# A helical minibinder against a Fusobacterium cysteine metabolism repressor

How does a small helical protein cover greasy side chains when charged groups and polar backbone lie right beside them? That was the problem posed by our site on the cysteine metabolism repressor from Fusobacterium, where strands carrying leucine, proline and phenylalanine ran between loops rich in glycine and charged residues.

The target sequence: MKITQETNCAIKTILYLSTLQKGEISPAKTIGKSIGFSDKFVLKVLRPLTSANIVLPFRGVTGGYCLGKTTDKITLFDVIVAVQNDINILTVMKNMSKKDIKKDEIFSIFDQIQELEKKILKKITFDMIINNKVNLKNILEDTL

The starting binder, 68 residues long: SEVEFLIQMGFEIIKNQLRGASKEEALRQLPDLLSNFVDTLVETGVTRRDAREIAADVRRLIIAHLNQ

Predicted complex (target, then binder):
């Protein structure tokens, strides 16, 4: 599994915005300085995060961004899908030849793995990450 | 709910934008701040009708705050 730079930046952006006090918003330049990305790259990920209703954009001289949801309602799945548009990590298997014996069985195995990954990511909220409450054993047991 | 979160968030943001303003000055600025908040909500996919209803609730909270 490979996390894109956009996803890395988006995750760090959400984590940074979660530290803001009530009513506080942060411009992209300040976010970038805090998380180690340029303001232009931060803006690149803020657009899809806005469209997914994960962040709120504010215009003007004192403008900036804040979270659009509480952290218990933002999952890793939500962020990945917003910035990558496609979570199908095993897309290379889609190009298997029709001549391959057991093609449907092999594809079914990887499809099931991919669906399990999606289910796990949907259960991991930023609230859990921030508060050190991610327990993968429990999440797997609830998913299986 | 999502609506309750947006109302509370809008209240806190606009309250902060009005920090240091007199009541009269705050009341003068409030329509433009609410219009900007409506535009923000619409950009995230909220219908303009729903955004205006949320902003009306935010307005009520701000007015109550200014009267304290």
């Amino acid at each position: 599994m490979k996390i894109t730079q956009e996803t890395n930046c988006a995750i760090k952006t959400i984590l940074y915005l979660s530290t803001l006090q009530k009513g506080e918003i942060s411009p992209a330049k300040t976010i970038g300085k805090s998380i180690g990305f340029s303001d232009k790259f931060v803006l690149k990920v803020l657009r899809p995060l806005t469209s997914a209703n994960i962040v709120l954009p504010f215009r003007g001289v004192t403008g900036g961004y804040c979270l659009g949801k509480t952290t218990d309602k933002i999952t890793l799945f939500d962020v990945i899908v917003a910035v990558q548009n496609d979570i199908n990590i095993l897309t290379v298997m889609k190009n298997m030849s029709k001549k391959d014996i057991k093609k449907d069985e092999i594809f079914s195995i990887f499809d099931q793995i991919q669906e399990l990954e999606k289910k796990i990511l949907k259960k991991i909220t930023f609230d859990m990450i921030i508060n050190n409450k991610v327990n993968l054993k429990n999440i797997l047991e609830d998913t299986l | 709910s999502e609506v309750e979160f947006l109302i509370q968030m809008g209240f806190e943001i606009i309250k902060n934008q009005l920090r240091g303003a007199s009541k009269e000055e705050a009341l003068r600025q409030l329509p433009d701040l609410l219009s900007n908040f409506v535009d923000t909500l619409v950009e995230t996919g909220v219908t303009r009708r729903d955004a205006r209803e949320i902003a009306a609730d935010v307005r009520r909270l701000i007015i109550a705050h200014l009267n304290q």

The structures and outcomes I describe came from a structural model, so they are plausible predictions that no experiment has checked. Each design was compared with the template, meaning the best binder up to that point, and every swap was made in the binder.

## The first helix and the amino terminus

We begin with F5E/F37L, which was inferior by the score. In the template, F5 on the binder's first helix lay against target G68, K69 and T70, while F37 on the second helix met target F58. The new design could not be placed reliably. Losing aromatic surface may have hurt, but I cannot divide the blame between the swaps.

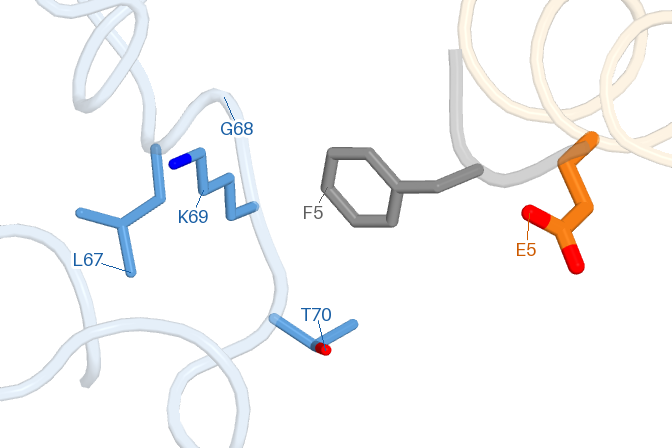
F5E beside target L67, G68, K69 and T70, with the old side chain in gray, the new one in orange and target residues in blue. In every panel, a dashed line is a polar contact in that particular model; some don't hold up in repeat predictions, and the text doesn't count them.

L6H, on the first helix, scored about level with the template. The leucine had rested on target L56, whereas histidine only grazed target G68. That hydrophobic contact seemed dispensable, though the template kept its leucine.

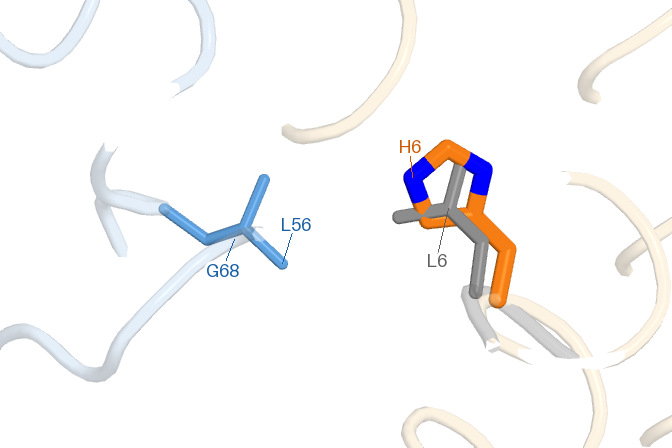
L6H with target L56 and G68.

F5H/I13S was computed to be strongly unfavorable. Binder I13, further along the first helix, had nestled against target G23, I25 and F58. Both swaps put smaller, more polar groups where hydrophobic ones had been, a plausible cause, but there was no dependable pose to examine.

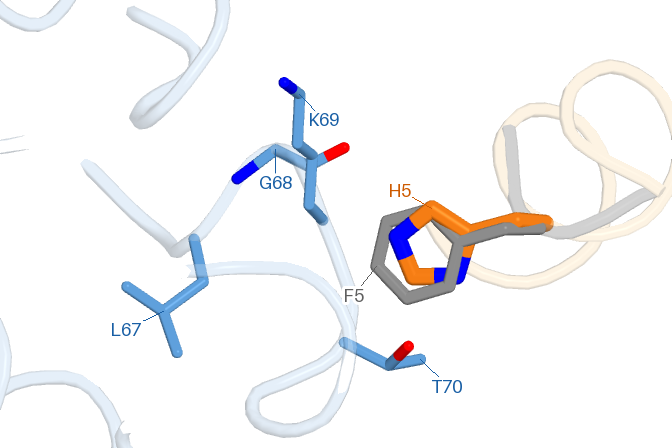
F5H with target L67 through T70.

S1R, at the binder's amino terminus, made no real difference to the score. Serine had brushed target K73, and arginine formed a hydrogen bond to target N53. An added bond did not guarantee a gain, and the swap was left behind.

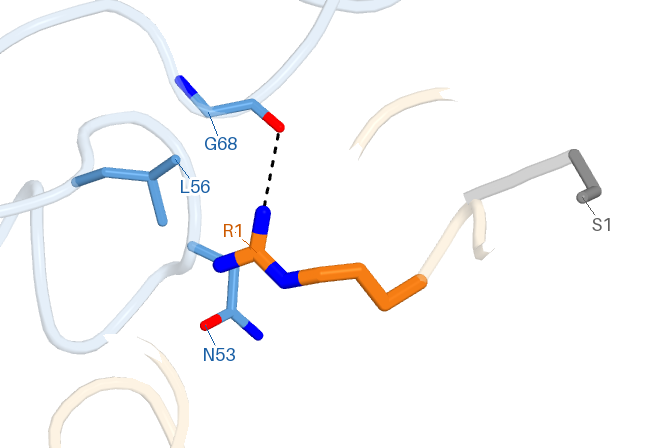
S1R with target N53, L56 and G68, the old binder overlaid on the new pose.

## The second helix and the target strand

T40F was far inferior by the score. Binder T40, on the second helix, had sat against target L56, P57 and F58, hydrogen-bonding to the backbone of P57. No reliable pose emerged with phenylalanine, and my inference is that the ring had too little room.

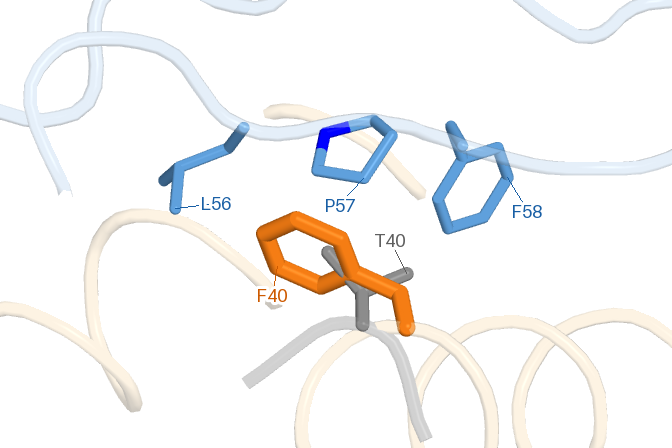
T40F with target L56, P57 and F58.

The pair S1W/E43W was computed to be unfavorable. Binder E43, on the second helix, had touched target P57 and formed a salt bridge with target R59, while the terminal serine had made little contact. With two bulky tryptophans arriving together and the resulting pose uncertain, the cause remained open.

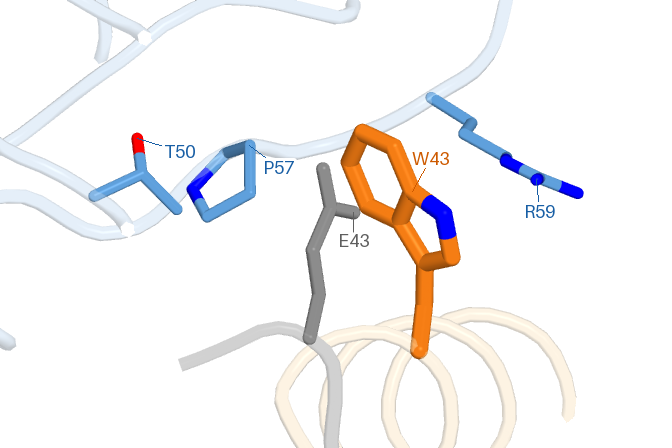
E43W with target T50, P57 and R59.

N36Q, also on the second helix, was computed to be neutral. Neither amide held a lasting contact with the target, so the extra methylene apparently had little to act on.

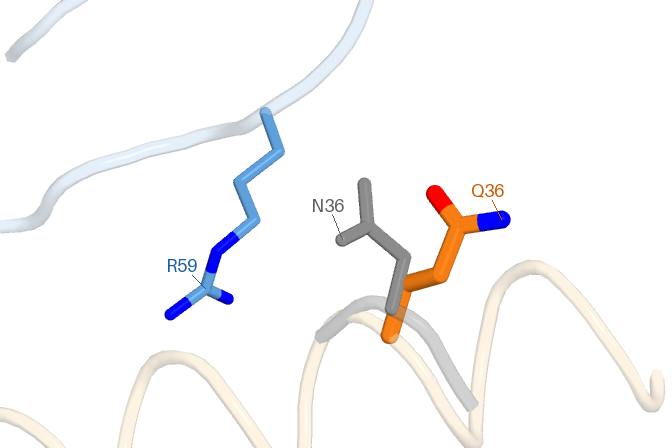
N36Q with target R59.

With T40V, the score was essentially unchanged. Valine, similar to threonine in size and shape, preserved the packing against target L56, P57 and F58 but gave up the backbone hydrogen bond. The hydroxyl therefore seemed to contribute little. The starting binder was still the template.

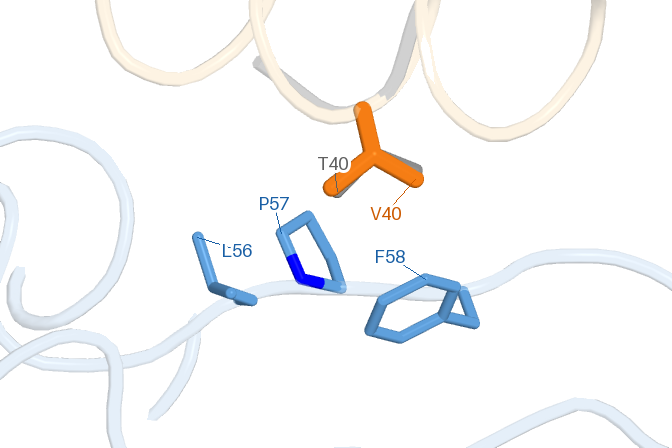
T40V with target L56, P57 and F58.

## The first helix and the target loops

I13V was superior by the score and became the template. Valine met the same target residues as isoleucine, G23, I25 and F58, so those contacts did not explain the gain. Perhaps a side chain one carbon smaller, but still hydrophobic, let the helix settle more comfortably.

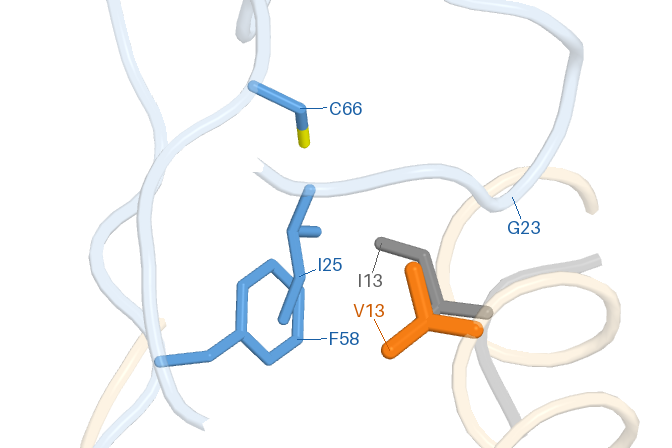
I13V with target G23, I25, F58 and C66.

On this template, Q8E was computed to be neither favorable nor unfavorable. The glutamine on the first helix had lacked a steady partner, and glutamate lay against target K22 in a salt bridge. Meanwhile, binder E43 lost touch with target P57. Exposed ion pairs often barely repay the cost of shedding water, which may have applied here. The swap was not kept.

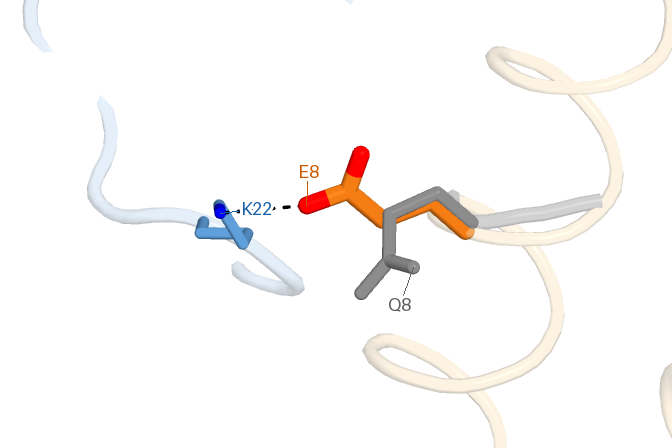
Q8E with target K22.

F5D proved inferior by the score. In this template the phenyl ring covered target L67, G68, K69 and T70. Aspartate left that stretch for a salt bridge with target K73, and binder M9 shifted from target C66 to K69. The charge pair apparently could not replace the ring's broad packing.

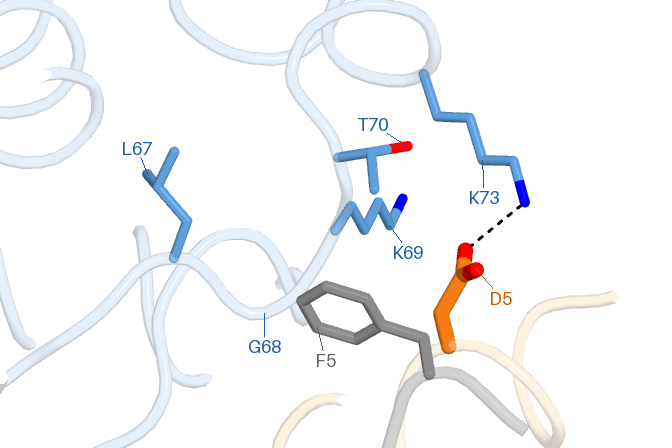
F5D with target L67 through T70 and K73.

One helical turn along, M9G was computed to be unfavorable. Methionine had reached target C66, while glycine held no stable contact, and binder E43 also came away from target P57. Lost packing could account for this, as could glycine's tendency to loosen a helix.

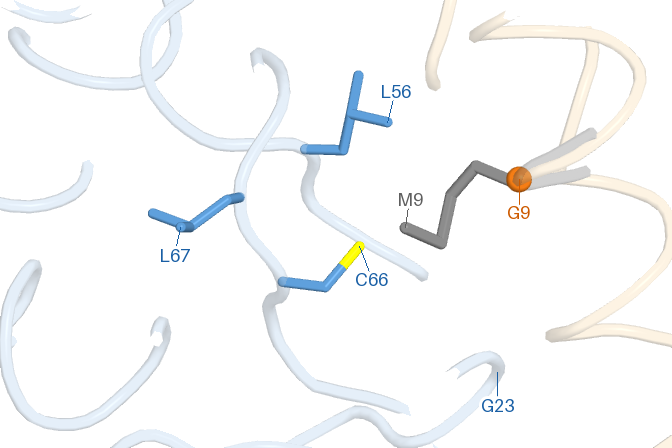
M9G with target G23, L56, C66 and L67.

## Both helices across the strands and loops

E43Y left the score about where it was and was not adopted. In this template, binder E43 lay against target T50 and P57 without its earlier salt bridge, and tyrosine met the same two residues. Elsewhere, binder N16 lost its hydrogen bond to target G23, and binder T40 its contact with target L56. Position 43 seemed not to need a charge.

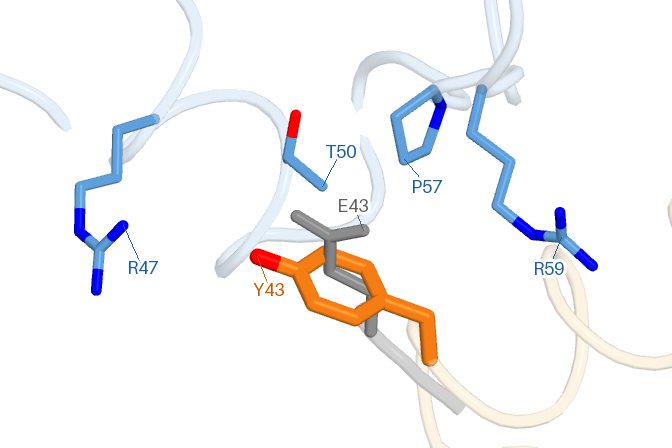
E43Y with target R47, T50, P57 and R59.

Back on the first helix, F5I was inferior by the score. Isoleucine touched target K73 instead of the stretch from L67 to T70, and binder M9 moved off target C66 toward L67, G68 and K69. Taken with F5D, this suggested that position 5 needed a broad, flat ring, and that hydrophobicity alone was insufficient.

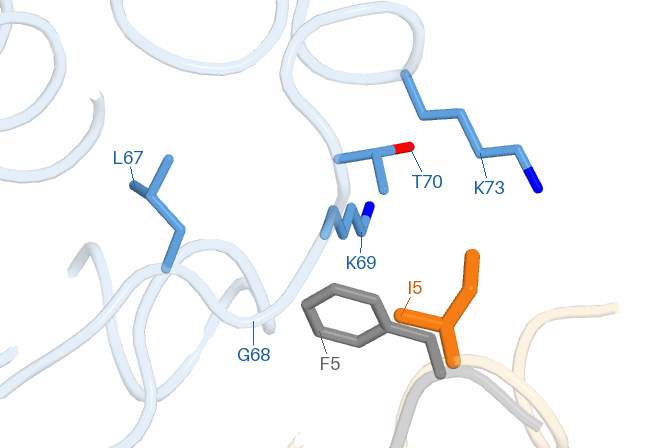
F5I with target L67 through T70 and K73.

T40E/T44N, both on the second helix, was computed to be unfavorable. Glutamate kept contact with target P57 and made a salt bridge to target R59, but lost threonine's backbone hydrogen bond and its packing against target L56 and F58. Asparagine leaned on target P57, where binder T44 had only skimmed the surface, and binder E43 lost its contacts with target T50 and P57. The longer side chains may have displaced the helix, though neither swap was tested alone.

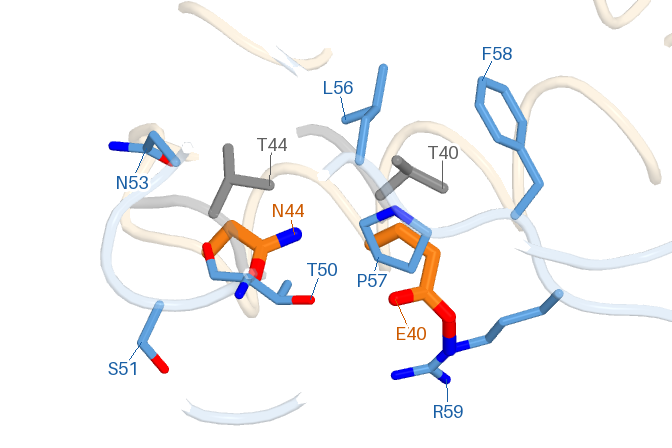
T40E/T44N with target T50, S51, N53 and L56 through R59.

F5Y/E43S was superior by the score, and both swaps joined V13 in the template. Tyrosine retained the ring's packing from target L67 to T70 and added a hydrogen bond to the backbone of L67. Serine made only glancing contact with target T50 and P57. The new bond is a tempting explanation, but the smaller residue at binder position 43 may also have helped.

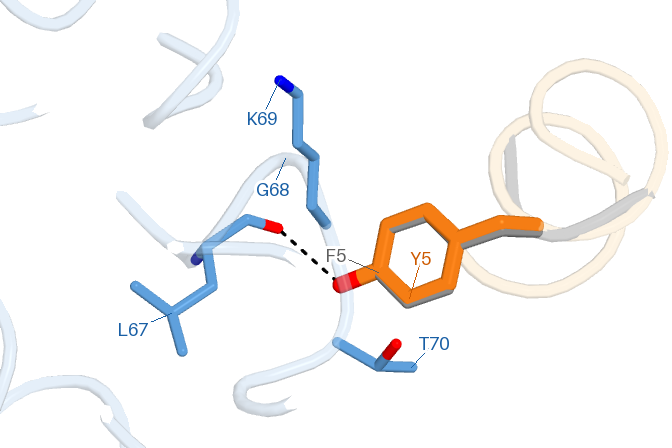
F5Y with target L67 through T70.

T40G was computed to be strongly favorable and was carried forward. Glycine gave up threonine's packing and hydrogen bond, merely brushing target L56, P57 and R59. The new contacts appeared elsewhere: binder Q17 hydrogen-bonded to both the backbone and side chain of target T62, and binder N36 settled against target R59, although binder L6 lost target L56. I infer that removing the side chain let the helices seat differently against the target. That would fit the neutral result with valine and the poorer designs carrying phenylalanine or glutamate.

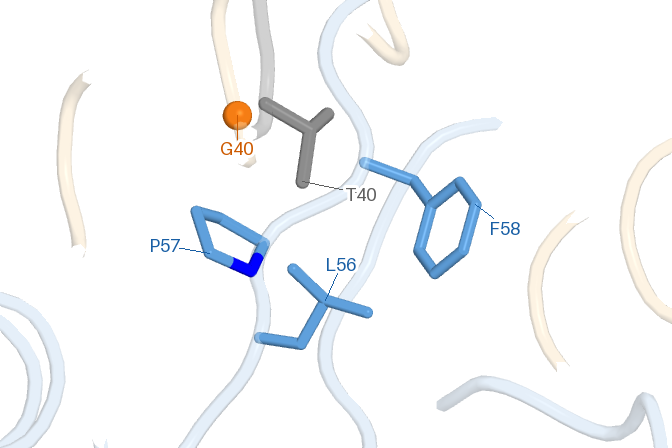
T40G with target L56, P57 and F58.

## The interface as a whole

The best design overall carried F5Y/I13V/T40G/E43S and was far superior to the starting binder by the score.

Its sequence: SEVEYLIQMGFEVIKNQLRGASKEEALRQLPDLLSNFVDGLVSTGVTRRDAREIAADVRRLIIAHLNQ

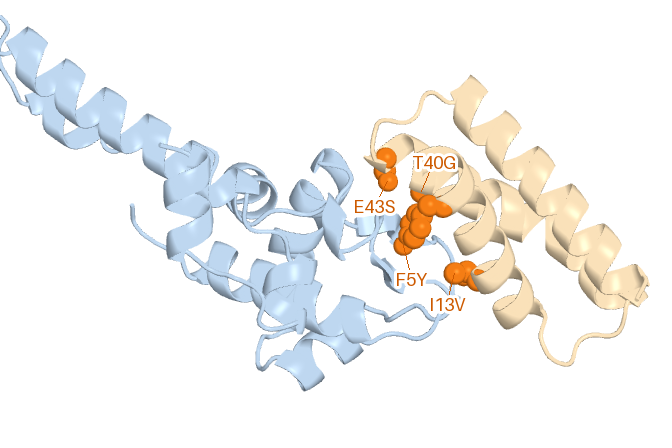
The whole final complex, with the target in pale blue, the binder in pale orange and side chains that differ from the start as orange spheres.

So what did this target want from a binder? On the first helix, the predictions favored a phenylalanine or tyrosine ring at position 5, lying along target L67 to T70, with tyrosine also bonding to the backbone. They favored methionine over glycine at position 9, against target C66, and a compact hydrophobic valine at 13, against target G23, I25 and F58. Binder N16 and Q17 supplied modelled hydrogen bonds to target G23 and T62, respectively.

On the second helix, the predictions favored glycine at position 40, facing the target strand. Around it, binder F37 and L41 provided hydrophobic cover for target F58 and L56, and binder N36 met target R59. Binder positions 1, 6, 8 and 43 each tolerated a quite different side chain.

The things to avoid, by these predictions, were bulk at position 40, loss of the ring at 5, removal of the side chain at 9, and giving up broad packing in exchange for a salt bridge.